# Designing a minibinder for a DNA alkylation repair enzyme

The starting design is an 89-residue helical minibinder that lays its third helix across a DNA alkylation repair enzyme from Rubripirellula obstinata, with support from its second helix. All structures and binding effects here are computed estimates, untested by experiment.

Target sequence, possibly a single domain: MLILVGQYERAAKPKNPHREFECREIVEFYLANLDAVNNWDIVDSTAPKILGAWLVEKYDERDVLDRLAASDVLWERRVAVLATFSLIKNDEFEEIIELSERLMDDGHDLMNKAIGWMLREMGNRDQSQLEKFLKKHAKTMPRTMLRYSIEKLSREERTKWMNH

Starting binder: GEEEMKEEFRELKEKLLEKVKDKKNENAARFVRQMAKIERQFEEDFEEVEGSEIEMEAVLAYYMSLMENYFVIFRKREEKEEREERARQ

Predicted structure:
């Protein structure tokens, strides 16, 4: 899977005249072989760099995140969440917000941690977006998800949100 | 040529910004910032491939497509806001 990341990064260079075709082939191969993406290390190293990177430029294909988030397979749900990291780096927060709301009751610790991590990354880019999310959800969020999302806030702010 | 490609980029950029100019909301402001970022990235990447028409054409095609992608995002966000506003009324 790390080889596939390198292949995508080379294919995705703007100067590549076959860019769209080659990137699409790699993304389709990734999605067709998610059974090999079966632990959190592989998910976290591949989902942002392949699927997320593709979806930055392919808005009309972002509904794949909804399909993955609805999967009975843990790793597919985590792929959906981690793909939003690339969108967050491009100041696009709607996807992580919507996925967080849909997956808030998922129950799996690795999902709570992944969602909390992505919410933290959103806050690192735009703290007001994180605060808006927390005003709406802090009382009902899984405690692990909340704890992960606020890690970079001040001690006083963390205490406030954890007791909210 | 090179100047014609730069002009194609600028023409699309200006066309899309014109469609947003009367909007005074967060979605429009974000689109304007995204377009500025794309322009800086285009200028850097296009300069790096000067002398190779094939690579210059590829860079132009990529960034023009990216501008259109963000315009689609802007429009979809505006449509969603309009639907939500109507539902509240």
């Amino acid at each position: 899977m790390l080889i596939l990341v390198g292949q995508y990064e080379r294919a995705a260079k703007p100067k590549n005249p076959h860019r769209e075709f080659e990137c699409r082939e790699i993304v389709e191969f990734y999605l067709a072989n998610l059974d090999a993406v079966n632990n959190w290390d592989i998910v976290d190293s591949t989902a942002p760099k392949i699927l997320g990177a593709w979806l930055v430029e392919k808005y009309d294909e972002r509904d794949v995140l909804d399909r993955l988030a609805a999967s009975d397979v843990l790793w597919e749900r985590r792929v959906a969440v981690l793909a939003t990291f690339s969108l967050i780096k491009n100041d696009e927060f709607e996807e992580i917000i919507e996925l967080s709301e849909r997956l808030m009751d998922d129950g799996h610790d690795l999902m709570n941690k992944a969602i909390g991590w992505m919410l933290r990354e959103m806050g690192n880019r735009d703290q007001s977006q994180l605060e808006k999310f927390l005003k709406k959800h802090a009382k009902t969020m899984p405690r692990t998800m909340l704890r992960y999302s606020i890690e970079k806030l001040s001690r006083e702010e963390r205490t406030k949100w954890m007791n909210h | 040529g090179e100047e014609e490609m730069k002009e194609e980029f600028r023409e699309l950029k200006e066309k899309l910004l014109e469609k947003v100019k009367d909007k005074k909301n967060e979605n429009a402001a974000r689109f304007v910032r995204q377009m500025a970022k794309i322009e800086r990235q285009f200028e850097e990447d296009f300069e790096e491939v000067e002398g190779s028409e094939i690579e210059m054409e590829a860079v132009l095609a990529y960034y023009m497509s990216l501008m259109e992608n963000y315009f689609v995002i802007f429009r979809k966000r505006e449509e969603k806001e309009e639907r939500e506003e109507r539902a509240r009324q």

The binder's third helix runs from the target's Pro14–Pro17 loop, past target Glu57 and Tyr59, to an acidic patch at target Glu92, Glu94 and Glu98. Each mutant alters the best binder so far, called the parent sequence.

## Mutant 1

Arginine goes in place of Lys37 and Lys76, phenylalanine in place of Tyr62, and histidine in place of Asn69. The lysines touch target Asn90 and Tyr59 respectively, the tyrosine meets target Pro14 and Arg19, and the asparagine hydrogen-bonds to the target backbone at Val56, Glu57 and Tyr59. Is this likely to strengthen predicted binding?

No, it is predicted to weaken it. The arginines pair with target Asp91 and Asp60, but Arg37 nears target Arg125, and His69 retains only the Val56 backbone bond. Repulsion and lost hydrogen bonds may outweigh the new salt bridges.

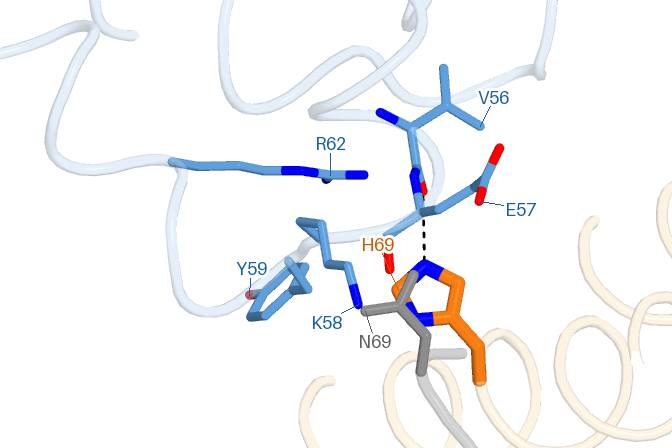
Histidine (orange) in place of Asn69 (gray), with target Val56–Tyr59 and Arg62 (blue). In every panel, a dashed line is a polar contact in that particular model; a bond that most other predictions lack is treated as absent in the text.

## Mutant 2

Binder Tyr62 rests against target Pro14 and Arg19. What would you expect histidine in its place to do to binding, if anything?

Essentially nothing, by the prediction, so the parent sequence stays. Histidine preserves both contacts and hydrogen-bonds to Arg19, perhaps compensating for its smaller ring.

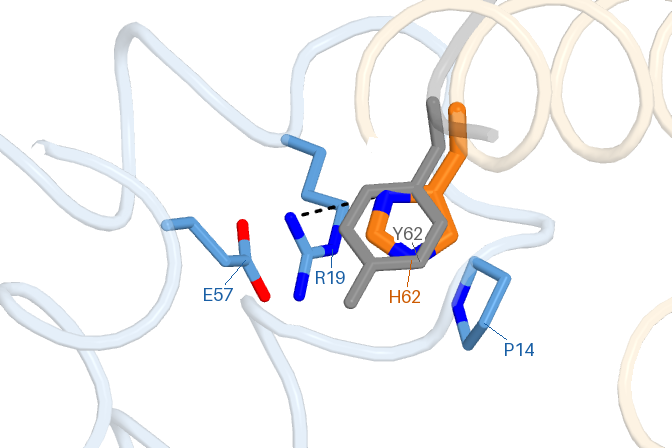
Histidine in place of Tyr62, with target Pro14, Arg19 and Glu57.

## Mutant 3

Say we put phenylalanine in place of Ile73, which leans on target Tyr59. Gain, loss, or no real change?

A large predicted loss. The ring touches target Tyr59 and Glu92, but binder Asn69 loses target Val56 and binder Ala58 leaves target Pro17. The extra bulk may shift the helix.

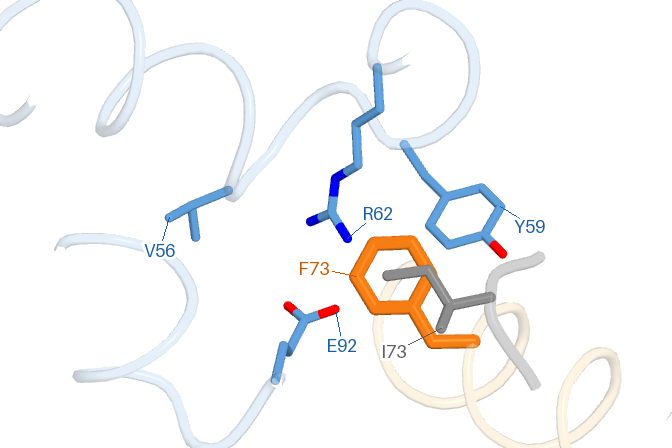
Phenylalanine in place of Ile73, with target Tyr59 and Glu92.

## Mutant 4

Binder Tyr63 lies against target Pro14. With lysine in its place, is the mutant predicted to be a stronger binder than the parent sequence?

No, it is predicted to be weaker. Lysine only grazes the proline. Although binder Tyr62 gains hydrogen bonds, a flexible charged chain probably covers proline less well than an aromatic face.

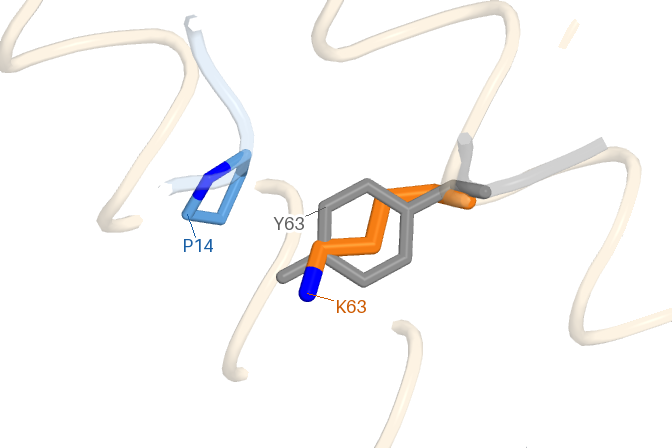
Lysine in place of Tyr63, with target Pro14.

## Mutant 5

Leucine in place of Val72, which contacts target Tyr59: keep or toss?

Keep; predicted binding improves, and this becomes the parent sequence. The contact partner is unchanged, but the longer leucine may cover its ring better.

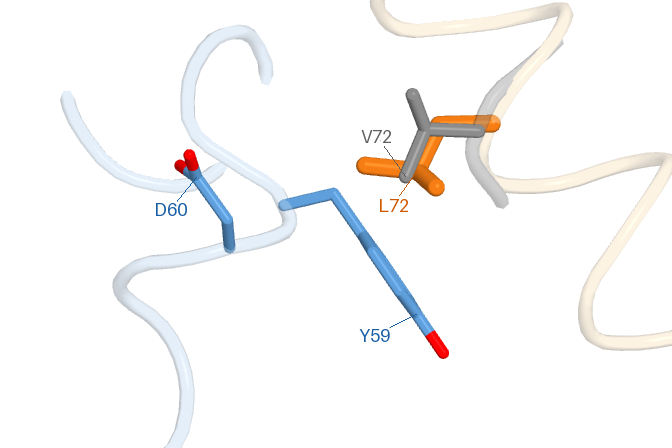
Leucine in place of Val72, with target Tyr59 and Asp60.

## Mutant 6

Take lysine in place of Arg30, valine in place of Glu55, arginine in place of Tyr62 and glycine in place of Arg77. The originals meet the target at Asp91, Lys15, Pro14 with Arg19, and (now faintly) the acidic patch, respectively. Does modelled binding drop?

Yes, predicted binding drops sharply. Binder Arg62 pairs with target Glu57 but sits beside positive target Arg19, and binder Ile54 and Ala58 leave the loop. Repulsion and glycine's poor helix-forming tendency could both contribute.

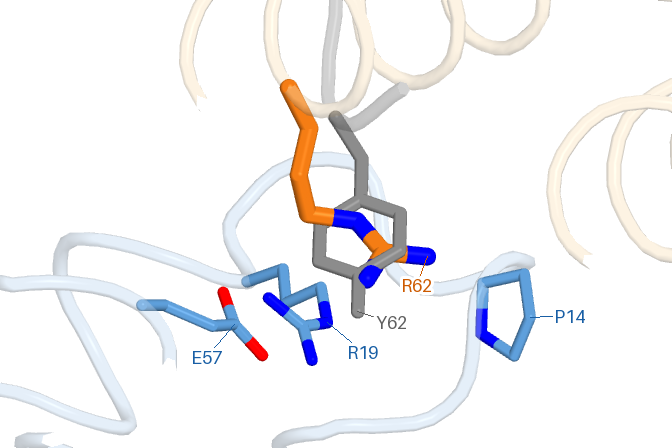
Arginine in place of Tyr62, with target Pro14, Arg19 and Glu57.

## Mutant 7

Binder Ala58 nestles against target Lys15 and Pro17, while binder Arg77 skims the acidic patch. Are glycine in place of Ala58 and leucine in place of Arg77 expected to strengthen binding?

No, they are predicted to weaken it greatly, and no reliable complex emerges. Glycine removes a packing methyl group and leucine cannot pair with acids; either might be responsible.

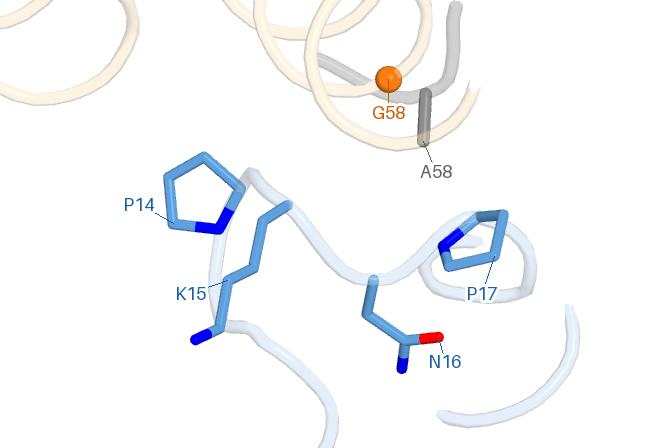
Glycine in place of Ala58, with target Pro14–Pro17.

## Mutant 8

On the binder's second helix, Arg30 hydrogen-bonds to the backbone of target Asp91, and Gln34 brushes target Asn90. What would you expect from lysine in place of both?

Binding is predicted to strengthen, and both mutations are carried forward. Lys30 preserves the existing bond, while Lys34 adds one to the Asn90 backbone. That addition may explain the gain, though neither mutation is tested alone.

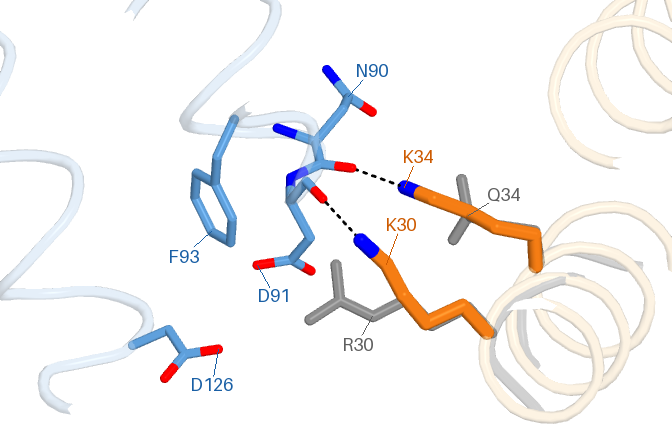
Lysines in place of Arg30 and Gln34, with target Asn90 and Asp91.

## Mutant 9

Say this new parent sequence receives histidine in place of Tyr62, which still touches target Pro14 and Arg19. Gain, loss, or no real change?

No real change is predicted, so tyrosine stays. The Arg19 hydrogen bond reappears, while binder Lys30 loses its bond to target Asp91. Either ring seems to fit.

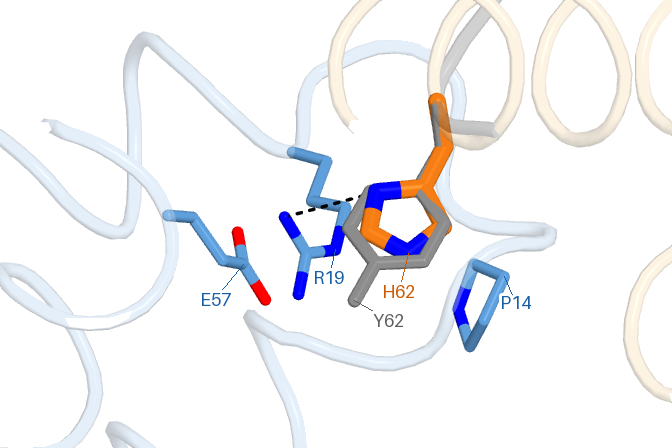
Histidine in place of Tyr62, beside target Pro14, Arg19 and Glu57.

## Mutant 10

Consider histidine in place of Lys30, phenylalanine in place of Asn69, tryptophan in place of Leu72 and tyrosine in place of Lys80. The originals engage the target at Asp91, the Val56 and Tyr59 backbone, Tyr59, and Glu94 with Glu98, respectively. Is this expected to be a stronger binder?

No, it is predicted to be far weaker, with no dependable placement. Phenylalanine cannot supply asparagine's hydrogen bonds, nor tyrosine lysine's salt bridges, but the causes cannot be separated.

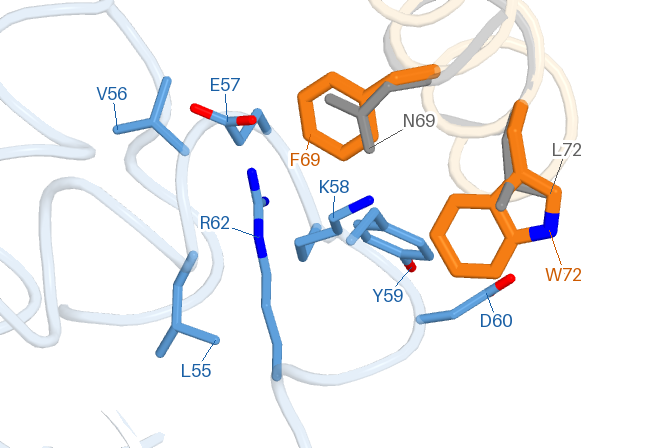
Phenylalanine and tryptophan in place of Asn69 and Leu72, overlaid on the earlier pose near target Val56–Asp60.

## Mutant 11

Binder Lys30, Tyr63 and Leu72 touch target Asp91, Pro14 and Tyr59 respectively; binder Lys37 now lacks a regular partner. Glycine in place of Lys30, leucine in place of Lys37, aspartate in place of Tyr63 and asparagine in place of Leu72: keep or toss?

Toss; predicted binding worsens. Asn72 hydrogen-bonds to target Asp60, but the other new residues make no lasting contact. Lost packing on Pro14 and Tyr59 plausibly contributes.

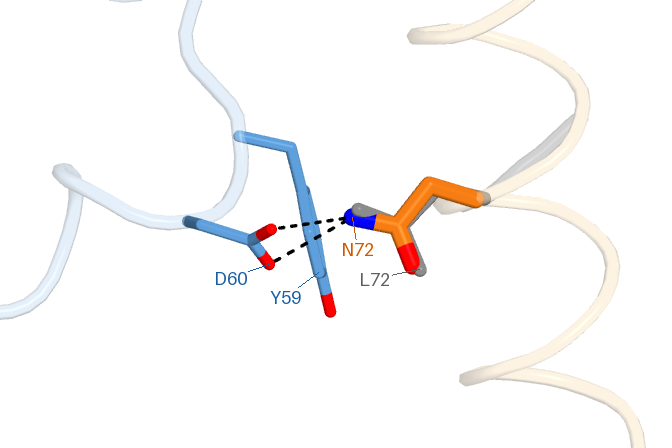
Asparagine in place of Leu72, with target Tyr59 and Asp60.

## Mutant 12

Judge glutamate in place of Lys30, asparagine in place of Ala58, valine in place of Ile73 and lysine in place of Arg77. The originals contact the target's Asp91, Pro14–Pro17 loop, Tyr59 and acidic patch, respectively. Does modelled binding drop?

Yes, steeply in the prediction, which finds no convincing arrangement. Asparagine may crowd the loop, and target Asp91 may repel glutamate.

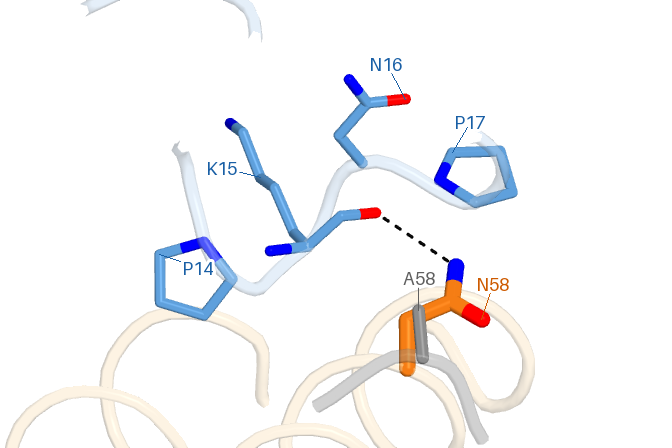
Asparagine in place of Ala58, with target Pro14–Pro17.

## Mutant 13

Arginine goes in place of Glu55, isoleucine in place of Leu66, aspartate in place of Tyr70 and phenylalanine in place of Leu72. The originals touch target Lys15, Glu57, Glu92 and Tyr59, respectively. Are these mutations expected to strengthen binding?

No, it is predicted to become much weaker, and the binder's position is uncertain. Like charges may clash, Arg55 with target Lys15 and Asp70 with target Glu92.

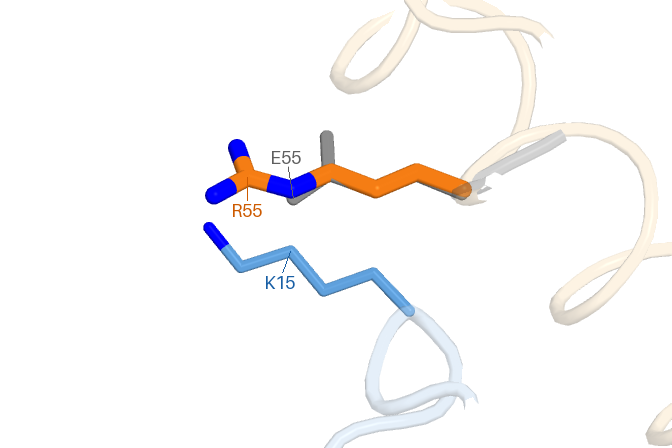
Arginine in place of Glu55, overlaid on the earlier pose near target Lys15.

## Mutant 14

Binder Arg75 has no consistent target partner. What would you expect glutamine in its place to do to binding?

Next to nothing, by the prediction, and the parent sequence stands. Glutamine also stays off the target. Binder Lys30 loses its bond to target Asp91, suggesting that bond matters little.

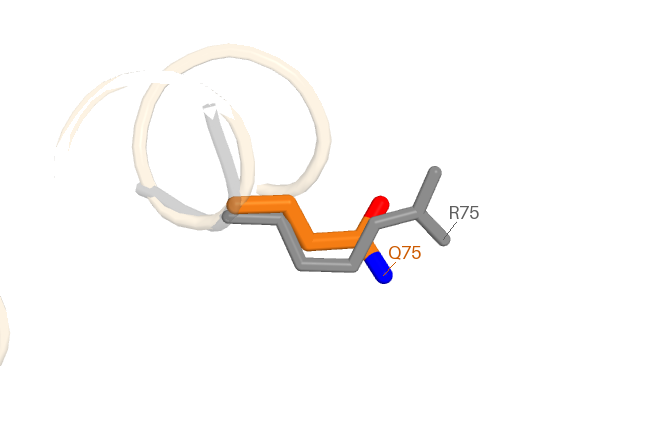
Glutamine in place of Arg75, with no target residue close enough to draw.

## Mutant 15

Say we put glutamine in place of Glu8 and Tyr70, histidine in place of Tyr62, and methionine in place of Leu72. Glu8 lies outside the interface, Tyr70 hydrogen-bonds to target Glu92, Tyr62 meets target Pro14 and Arg19, and Leu72 touches target Tyr59. Gain, loss, or no real change?

A predicted gain, and all four are carried forward. His62 hydrogen-bonds to target Arg19, Met72 spans target Tyr59 and Asp60, Gln70 scarcely reaches target Glu92, and Gln8 remains uninvolved. Methionine's reach may help, since histidine alone is neutral, but no single mutation can be credited.

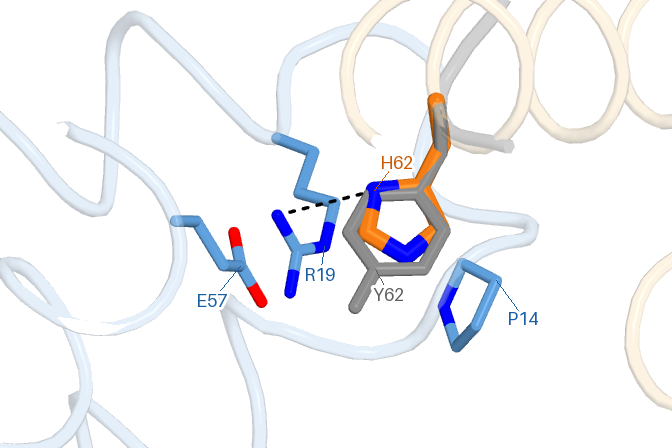
Histidine in place of Tyr62, near target Pro14, Arg19 and Glu57.

## Mutant 16

Consider tyrosine in place of Lys34, tryptophan in place of Ile54, asparagine in place of Ala58 and leucine in place of Ser65. The originals meet target Asn90, Pro17, Lys15 with Pro17, and (lightly) Lys58, respectively. Is this expected to be a stronger binder?

No, it is predicted to be far weaker, without a trustworthy bound structure. Every side chain grows, so crowding is plausible, especially at the loop.

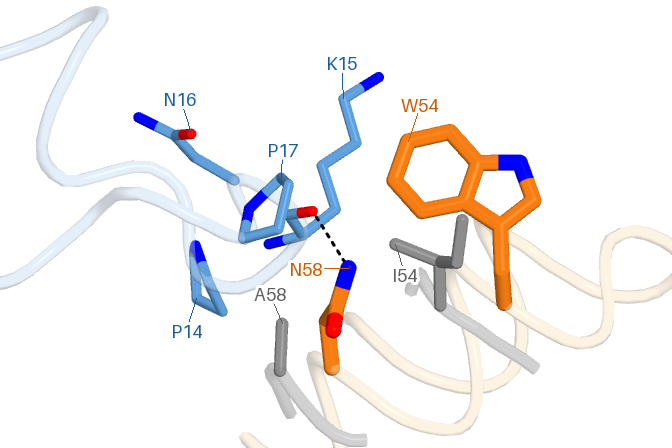
Asparagine and tryptophan in place of Ala58 and Ile54, with target Pro14–Pro17.

## Mutant 17

Threonine in place of Ser65, which just grazes target Lys58: keep or toss?

Toss; predicted binding worsens greatly. Threonine makes no stable contact, and binder Asn69 trades its backbone bonds to target Val56 and Tyr59 for one to target Glu57. Branching one helical turn from Asn69 may disturb its fit.

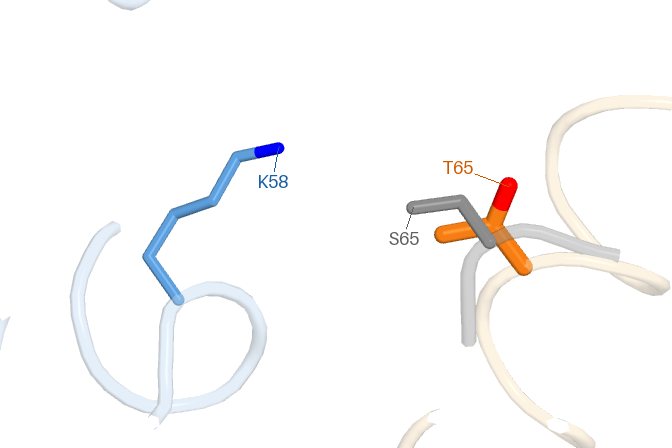
Threonine in place of Ser65, with target Lys58.

## What this target wants

Mutant 15 is the best design, predicted to bind far better than the start. It carries Gln8, Lys30, Lys34, His62, Gln70 and Met72.

Final binder: GEEEMKEQFRELKEKLLEKVKDKKNENAAKFVRKMAKIERQFEEDFEEVEGSEIEMEAVLAHYMSLMENQFMIFRKREEKEEREERARQ

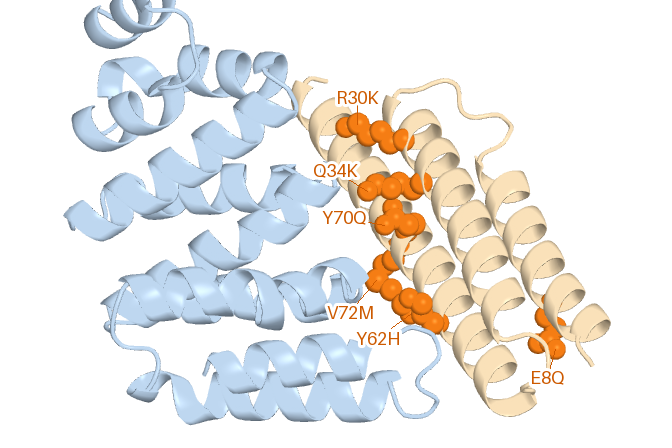
The final complex, with the target pale blue, the binder pale orange and mutated side chains as orange spheres.

The predictions favor a closely fitted third helix. At the target's Pro14–Pro17 loop, that means small Ala58 among binder Ile54, Glu55 and Val59, with tyrosine or histidine at binder position 62 and tyrosine at 63. In the middle, they favor binder Asn69 bonding to the target backbone, with small Ser65 nearby. Target Tyr59 is best served by binder Ile73 and a flexible nonpolar residue, leucine or methionine, at 72. Positive binder residues complete the interface: Lys34 at target Asn90, and Arg77 and Lys80 at target Glu94 and Glu98.

In the binder, the predictions most clearly disfavor phenylalanine at 73, threonine at 65 and lysine at 63. Combined mutations also caution, less conclusively, against replacing Ala58 or Asn69 and against placing new charges opposite like charges on the target.